# Fitting a nanobody to a mixed aromatic and charged site on a metal-binding protein

The chemical problem at this site was that greasy and polar groups sat side by side. Aromatic rings on helices and strands offered surface to bury, but arginines, aspartates and exposed backbone lay among them, and polar groups generally need a new partner when a binder displaces their water.

The target was a metal-binding protein from Pseudomonadota, possibly a single domain of it, and the binder was a 126-residue nanobody. Nothing here was measured: both the structures and the effects on binding were computational predictions.

Target sequence: MGIFFESYQAKVCCLCGSGESLTGEHKIKASALRKIFGKDRMVIGNFDGESIVRPAQGPKSEAFHFTARMCSTCNGARTQAADREFDRFHALVSARLLKGEDPSSVFDLPQYEIGSEAYLNVFRYFSKLLCCHVAESSGPRPLDVSRFAIGAVDRNVVWLRIDADPTYQDFREAHGEHKYAAHGGLIVPVDSTTRRPTSFISSISLGAVRYRFWTNLLPISGEALRWFHRAFWDKCQAAHKDAVENPLSDKQKRRLGV

Starting nanobody: QVQLVESGGGLVQAGGSLRLSCAASGRISINYVMGWFRQAPGKEREIVGAIPIINGETYYADSVRGRVTISRDYAQNTVYLQMNSLKPEDTAVYYCAAMEPWFADDYYKAEDYEYWGQGTQVTVSS

This is the structural model for those sequences.
């Protein structure tokens, strides 16, 4: 069973593929996304020293809505525990960052022992966000990420780095501390030699905290995109080409942590 | 920062088994990948296997696949390498190592690992 992706259409749930009871209630604060990335979308290439990827498109959606839909079950019962856990997790992370501690030390707490329900729910939250970003970018649903996000399996394939958002000070002066939230677009690095997509990467910032999260694609998964999801493959290639032709400024690189 | 100390090496007859331990001093970040490497005399250091802390999905080099198992003990902050059906060509110094990968990092390469133990000698007699 070498199925890695399922085609996505706006008439199906981006987490489970169901066409039933679709909702638009998973909205992410689009104004915060624009603040982090300005008016650009971001795609970062492989860090083998040759690939630099840039925003492929500026922010052009007046609605600031994800085009991705979720069924009411996935937007509710299946992900509710993950949403609640993220709120608790973020409070603990924020307190550590405010004290000048390494925010990743939150995982030293007993409740976040690897494999615990709380640990899984933190990563399910980021897995859900990643699936929403892939769907919004017209990408196919990554089955290992989406099945984990809804609790169908307990195999986490998402990585997480936590640090201070470098642009937070400027935002706080302009807009107040507790209203700052941002979500990055989807970043899909490609290997410079094989041109295969290698990862799905995104980020969010909430207050002073930046979360960068990603999943790595097996080479065969990257090839599956070329053969079975060609429109998305071509989109990744075009974004890569644009980034090579329009390298990020030093300021943009610092903002993204690249 | 983490310090790594290997133990459990020694002399064993071909066909035998041996369990190496890597005790960590300091915090093992959830972002770490823990690796086992070996270096035979006159050869370059090569990966034996690796375990990402975040999910426990082990990797094994083809030369040892089916004969080794990597496991971890969260309570004792220790990673193990169980080696079975040992062959004389498994004779090497075995190293425990750790890295904090970024997206698309290749954790099969020794040069990407930041923290290293001092090594433990394994000698397999025929």
């Amino acid at each position: 069973m070498g199925i890695f992706f399922e085609s996505y259409q706006a008439k199906v749930c981006c987490l489970c593929g169901s066409g039933e009871s679709l909702t638009g209630e998973h909205k992410i604060k689009a104004s915060a996304l624009r603040k982090i990335f300005g008016k650009d979308r971001m795609v970062i290439g492989n860090f083998d020293g040759e690939s630099i990827v840039r925003p492929a498109q500026g922010p052009k959606s007046e609605a600031f809505h994800f085009t991705a839909r979720m069924c009411s079950t996935c937007n509710g019962a299946r992900t509710q525990a993950a949403d609640r856990e993220f709120d608790r997790f973020h409070a603990l992370v924020s307190a550590r960052l405010l004290k000048g501690e390494d925010p990743s030390s939150v995982f030293d707490l007993p409740q976040y022992e690897i494999g615990s329900e709380a640990y899984l729910n933190v990563f399910r939250y980021f897995s859900k966000l990643l699936c929403c970003h892939v769907a919004e970018s017209s990408g196919p649903r990554p089955l290992d990420v989406s099945r984990f996000a809804i609790g169908a399996v307990d195999r986490n394939v998402v990585w997480l780095r936590i640090d201070a958002d470098p642009t937070y000070q400027d935002f706080r002066e302009a807009h107040g501390e507790h209203k700052y939230a941002a979500h990055g677009g989807l970043i899909v690095p490609v290997d410079s030699t094989t041109r295969r997509p290698t990862s799905f990467i995104s980020s969010i910032s909430l207050g002073a905290v930046r979360y960068r999260f990603w999943t790595n694609l097996l080479p065969i998964s990257g090839e599956a995109l070329r053969w079975f999801h060609r429109a998305f493959w071509d989109k990744c290639q075009a974004a890569h080409k644009d980034a090579v032709e329009n390298p990020l400024s030093d300021k943009q690189k610092r903002r993204l942590g690249v | 920062q983490v310090q790594l100390v290997e133990s459990g090496g020694g002399l064993v007859q071909a066909g035998g088994s041996l369990r190496l331990s890597c005790a960590a001093s300091g915090r093992i970040s959830i972002n770490y990948v823990m690796g086992w490497f070996r270096q035979a005399p006159g050869k370059e250091r090569e990966i034996v296997g690796a375990i990402p802390i975040i999910n426990g999905e082990t990797y094994y080099a083809d030369s040892v696949r089916g004969r080794v198992t990597i496991s971890r003990d969260y309570a004792q902050n220790t990673v193990y390498l169980q080696m079975n059906s040992l062959k004389p060509e498994d004779t090497a110094v075995y190293y425990c190592a750790a890295m904090e990968p970024w997206f698309a990092d290749d954790y099969y390469k020794a040069e990407d690992y930041e923290y290293w133990g001092q090594g433990t000698q394994v000698t397999v007699s025929s």

Numbering runs sequentially along each chain and follows no antibody scheme. Each step made one swap in the best design so far.

## Step 1: I30V

I30V was predicted to leave the complex about as stable as before. In CDR1, Ile30 had rested against the target's Phe107, Ile114 and Tyr119. Valine, a carbon shorter but still beta-branched, kept the aromatic contacts and lost Ile114, apparently at little cost. Ile30 stayed.

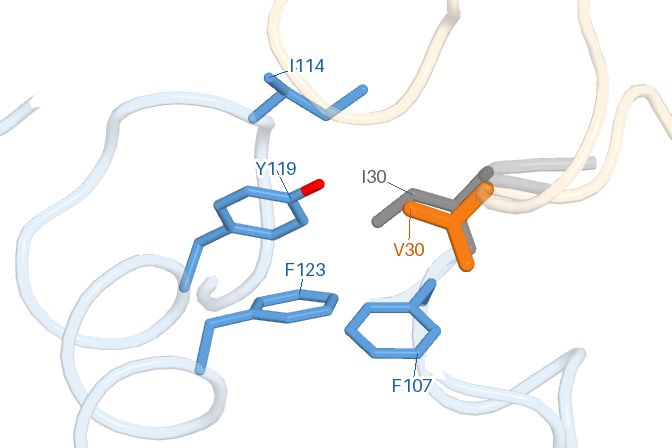
I30V beside target Phe107, Ile114, Tyr119 and Phe123, with the old side chain in gray, the new one in orange and target residues in blue. Throughout, dashed lines are the polar contacts of just the one model drawn; the text counts only contacts that most of the models share.

## Step 2: W102G

W102G came out roughly neutral for predicted binding. This CDR3 tryptophan had lain against target Arg161, Arg212 and Trp214, whereas glycine only grazed Arg161. The binder also lost Glu100's backbone hydrogen bond to target Arg161, Arg27's packing on target Asp108 and Phe103's on target Pro189. The contacts did not explain why so much could go so cheaply. The swap was not kept.

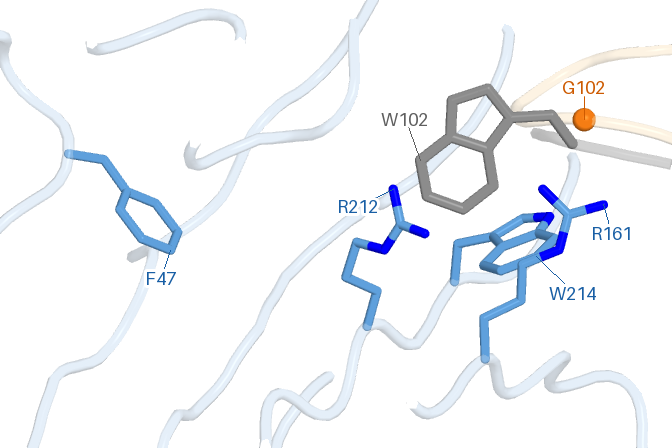
W102G with target Phe47, Arg161, Arg212 and Trp214.

## Step 3: I53V

Against the best design so far, I53V kept predicted affinity near baseline. Either side chain at this CDR2 position merely brushed target Ile114, so there was probably little to gain or lose. Ile53 remained.

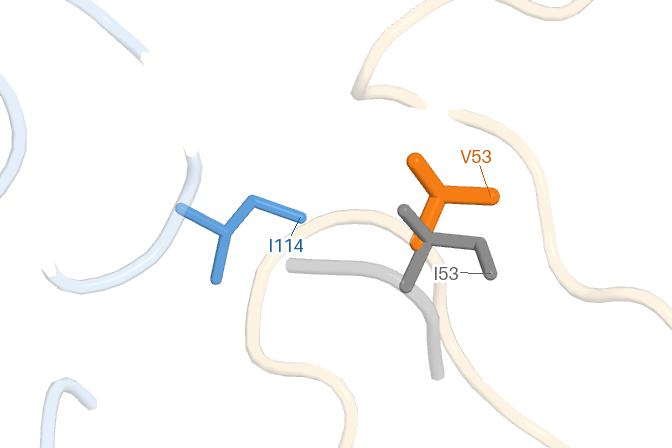
I53V next to target Ile114.

## Step 4: P101R

P101R destabilized the modelled complex and was dropped. Pro101 in CDR3 had leaned on target Trp159 and hydrogen-bonded through its backbone to target Arg161. Arginine kept the packing but lost the bond. The binder's Arg27, Glu100 and Phe103 shed the same contacts as with W102G, where that had been tolerated. The likelier trouble was therefore local: the missing bond, or a positive charge brought near Arg161.

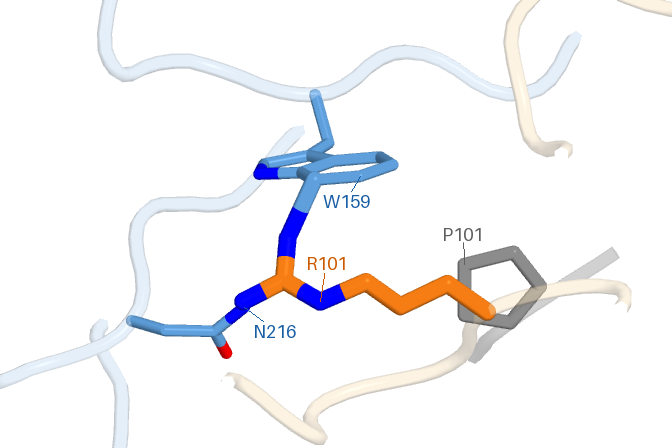
P101R with target Trp159 and Asn216.

## Step 5: R27N

R27N was a predicted loss for binding. Arg27 in CDR1 had formed salt bridges with target Asp102 and Asp108 and a hydrogen bond to target Ser104. Asparagine made no lasting contact, presumably lacking both the reach and the charge for this acidic patch. Arg27 was retained.

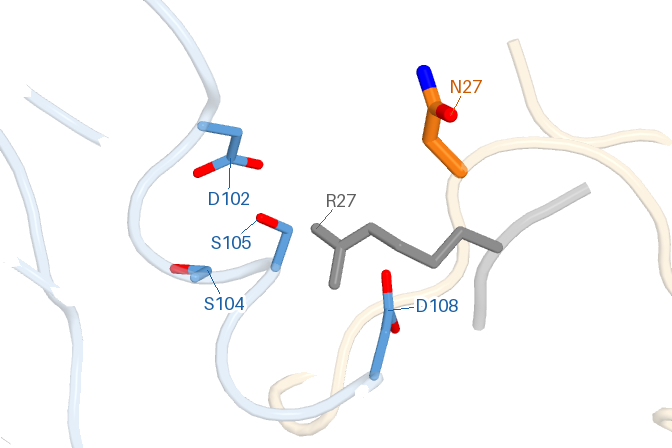
R27N with target Asp102, Ser104, Ser105 and Asp108.

## Step 6: F103P

Relative to the best design so far, F103P raised predicted affinity and was carried forward. Phe103 in CDR3 had contacted target Pro189, Ile201 and Trp214. Proline held on to Ile201 and Trp214 only, while the binder's Trp102 came off Trp214 and its Arg27 stopped packing against target Asp108.

Those losses did not explain a gain. One possibility is that proline, by restricting the backbone, favored the loop's bound shape while still supplying a nonpolar surface.

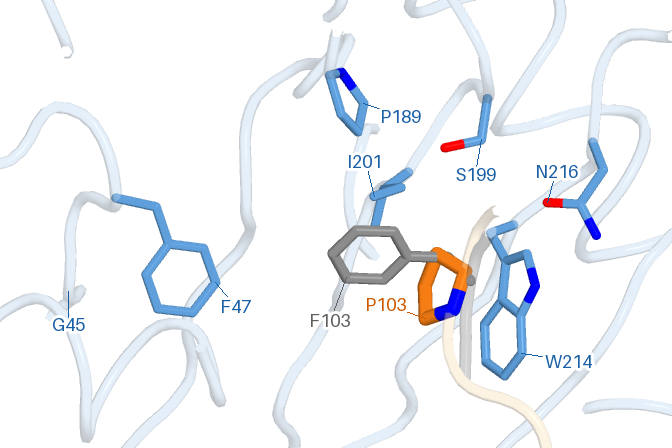
F103P among target residues including Pro189, Ile201 and Trp214.

## Step 7: P101S

Made on the F103P design, P101S was computed to destabilize the complex and was set aside. Serine preserved proline's contact with target Trp159 and its backbone hydrogen bond to target Arg161. Next door, the binder's Glu100 traded its own backbone bond to Arg161 for a salt bridge. A small polar side chain may simply have covered the tryptophan ring less well.

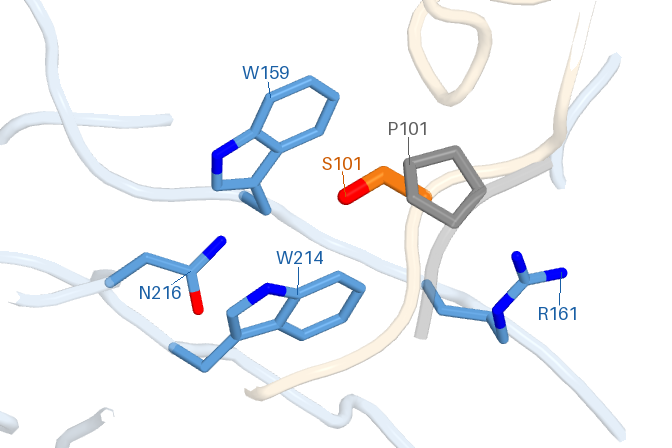
P101S with target Trp159, Arg161, Trp214 and Asn216.

## Step 8: A104Y

A104Y counted as a loss for predicted binding. Ala104 in CDR3 had sat against target Thr198, its backbone hydrogen-bonded to target Asn216. Tyrosine only skimmed those residues and target Ser199, which suggested that the rigid ring could not settle there. The binder's Asn31 regained a hydrogen bond to the backbone of target Leu160, but this did not make up the difference. Ala104 stayed.

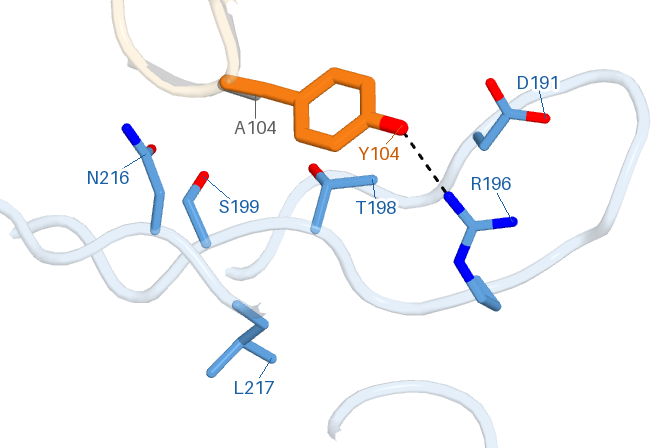
A104Y near target residues including Thr198, Ser199 and Asn216.

## Step 9: P101L

P101L held computed affinity about level with the best design so far and was not adopted. Leucine kept the packing on target Trp159 and the backbone bond to target Arg161, and the binder's Glu100 made the same trade as with serine. Binder Val33 lost touch with Trp159, while binder Asp105 gained a backbone hydrogen bond to target Asn216.

Since leucine was tolerated where serine and arginine were not, nonpolar character seemed to matter more than proline's ring, although the new bond may also have compensated.

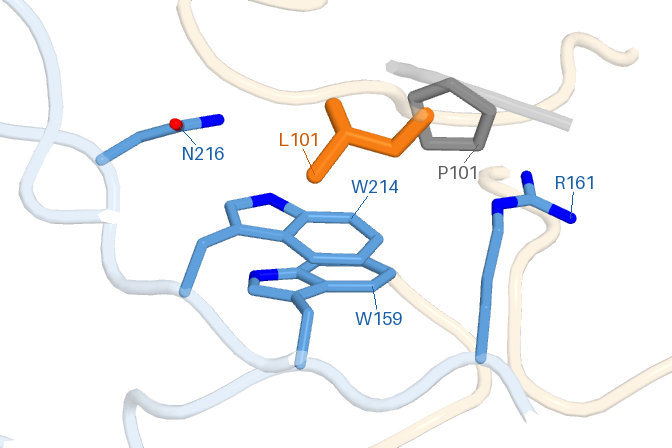
P101L with target Trp159, Arg161, Trp214 and Asn216.

## Step 10: I30L

I30L strongly destabilized the predicted complex and was discarded. In the F103P design, the binder's Ile30 touched target Phe107, Ile114 and Phe123, and so did leucine. Binder Glu100 even gained a salt bridge to target Arg161, so the contacts left the drop unexplained. Given that valine had been tolerated earlier, this hydrophobic cluster may suit a side chain that branches at the beta carbon.

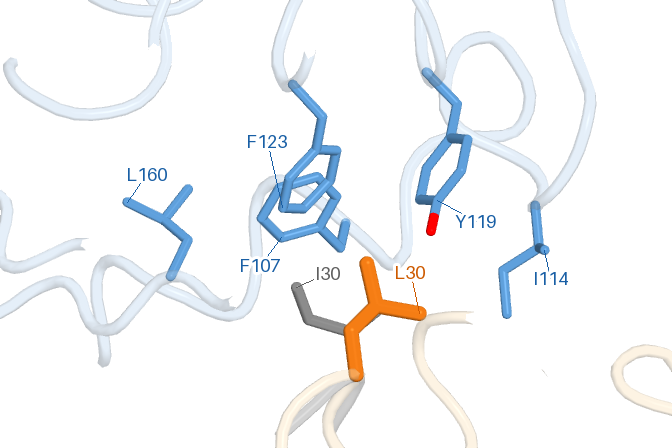
I30L with target Phe107, Ile114, Tyr119, Phe123 and Leu160.

## Step 11: W102F

W102F was essentially binding-neutral in the prediction. The binder's Trp102 now lay against target Arg161 and Arg212, while phenylalanine made only glancing contact with target Arg161 and Trp214. Together with the glycine result, this suggested that the large ring contributed little overall. Trp102 was left in place.

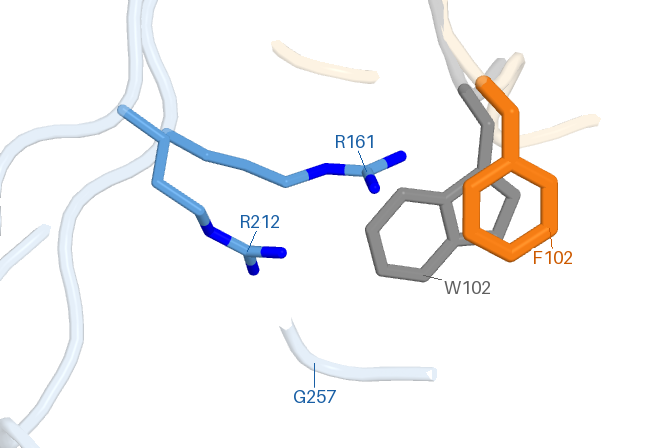
W102F with target Arg161, Arg212 and Gly257.

## Step 12: N31E

Compared with the best design so far, N31E lowered expected affinity and was not kept. Both side chains at this CDR1 position rested on target Arg161, but glutamate formed no salt bridge with it. Meanwhile, binder Ile30 lost target Phe123, and binder Glu100 lost its backbone bond to Arg161. The longer, charged side chain may have disturbed its neighbors without finding a partner of its own.

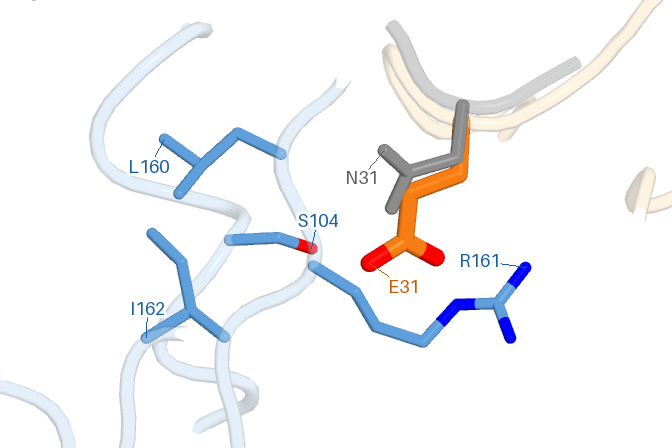
N31E with target Ser104, Leu160, Arg161 and Ile162.

## Step 13: I54H

I54H was predicted to stabilize the complex and joined F103P in the best design so far. Ile54 in CDR2 had packed against target Phe123 and Trp159, with a backbone hydrogen bond to target Tyr119. Histidine gave up Phe123, kept the rest, and added hydrogen bonds to target Asn156 and the backbone of target Val158. The bond from binder Asn31 to the backbone of target Leu160 also returned.

An imidazole ring can lie against an aromatic neighbor while its nitrogens make hydrogen bonds, which probably suited this border between greasy and polar surface.

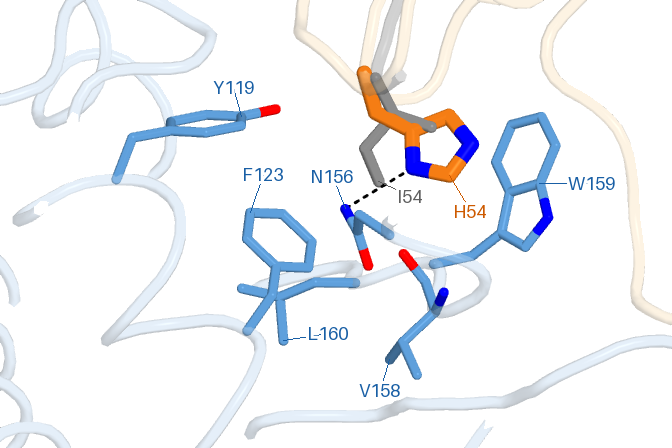
I54H with target Tyr119, Phe123, Asn156, Val158, Trp159 and Leu160.

## Step 14: E57G

On the I54H/F103P design, E57G was a computed loss for binding. Glu57 in CDR2 had lain along target Arg155 and formed a salt bridge with it, whereas glycine hardly reached it. Binder Asn55 gained packing on target Asn156, but framework Tyr74 lost its hydrogen bond to target Asp108. The missing charge pair was the simplest explanation, and Glu57 stayed.

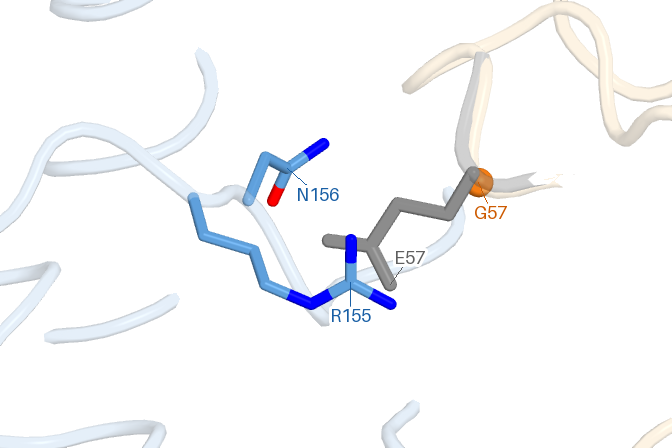
E57G with target Arg155 and Asn156.

## Step 15: A104Q

A104Q left modelled affinity close to that of the best design so far and was not carried forward. Glutamine kept alanine's contact with target Thr198 and reached target Pro189, but lost the backbone bond to target Asn216. Binder Trp102 also regained contact with target Arg212. Unlike tyrosine, this flexible side chain may have found enough packing to offset the lost bond.

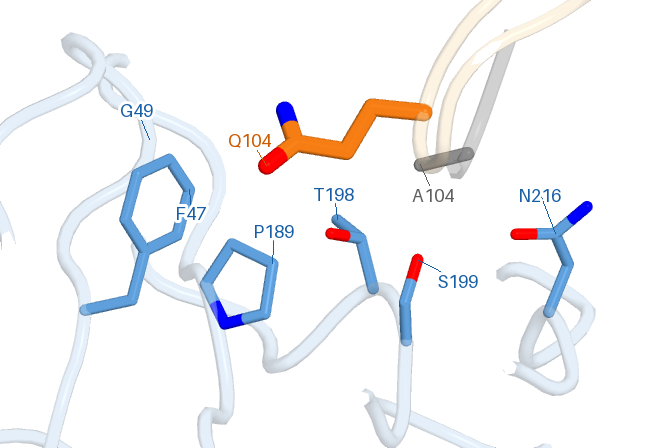
A104Q among target residues including Pro189, Thr198 and Asn216.

## Step 16: E100Y

E100Y severely destabilized the modelled complex and was dropped. By now, Glu100 in CDR3 engaged target Arg161 through packing, a backbone hydrogen bond and a salt bridge. Tyrosine kept only the packing. Because the backbone bond had been lost harmlessly with W102G and P101L, removing the negative charge or adding the bulky ring was the more likely cause.

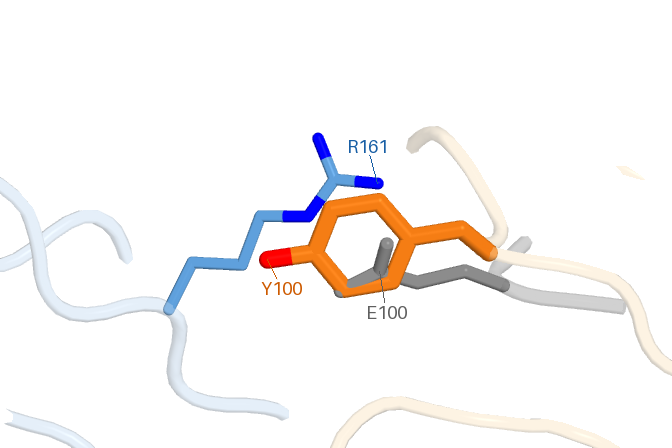
E100Y next to target Arg161.

## Step 17: R27T

R27T was a loss for predicted binding and was not kept. In this design, the binder's Arg27 rested on target Ser105 and formed a salt bridge with target Asp108. Threonine found no stable partner. As with E57G, binder Tyr74 lost its bond to Asp108 and binder Asn55 gained packing on target Asn156. Like asparagine, threonine seemed a poor substitute for a long, positive side chain.

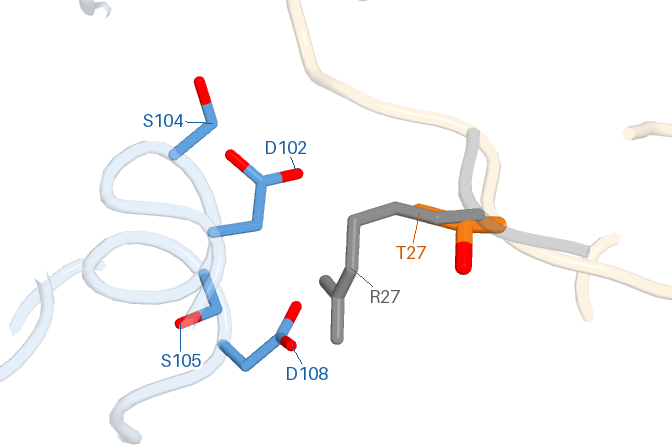
R27T with target Asp102, Ser104, Ser105 and Asp108.

## The resulting design

The best design overall was I54H/F103P, which was predicted to bind far better than the starting nanobody, with a confidently modelled interface.

Final sequence: QVQLVESGGGLVQAGGSLRLSCAASGRISINYVMGWFRQAPGKEREIVGAIPIHNGETYYADSVRGRVTISRDYAQNTVYLQMNSLKPEDTAVYYCAAMEPWPADDYYKAEDYEYWGQGTQVTVSS

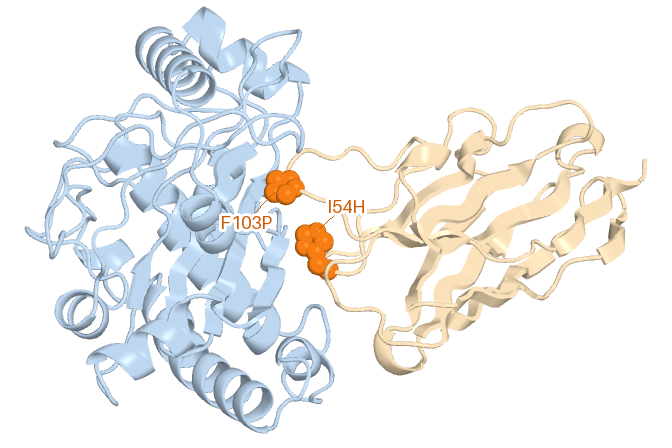
The whole final complex, with the target in pale blue, the binder in pale orange and the side chains changed by I54H/F103P as orange spheres.

## What this target wants from a binder

The predictions favored matched charges: binder Glu100 against target Arg161, binder Glu57 against target Arg155, and binder Arg27 against the acidic patch at target Asp108. Every uncharged replacement tried at those positions lowered predicted affinity, as did an extra glutamate at binder position 31.

On the nonpolar surfaces, they favored a beta-branched residue at binder position 30, facing target Phe107, and proline or leucine at 101, facing target Trp159. The gains came from the binder's His54, which combined aromatic packing with hydrogen bonds, and its compact Pro103, set against target Ile201 and Trp214.

Binder positions 53 and 102 tolerated the swaps tried, and 104 accepted alanine or glutamine. The predictions argued against arginine or serine at 101, tyrosine at 104 and, most strongly, leucine at 30 or tyrosine at 100.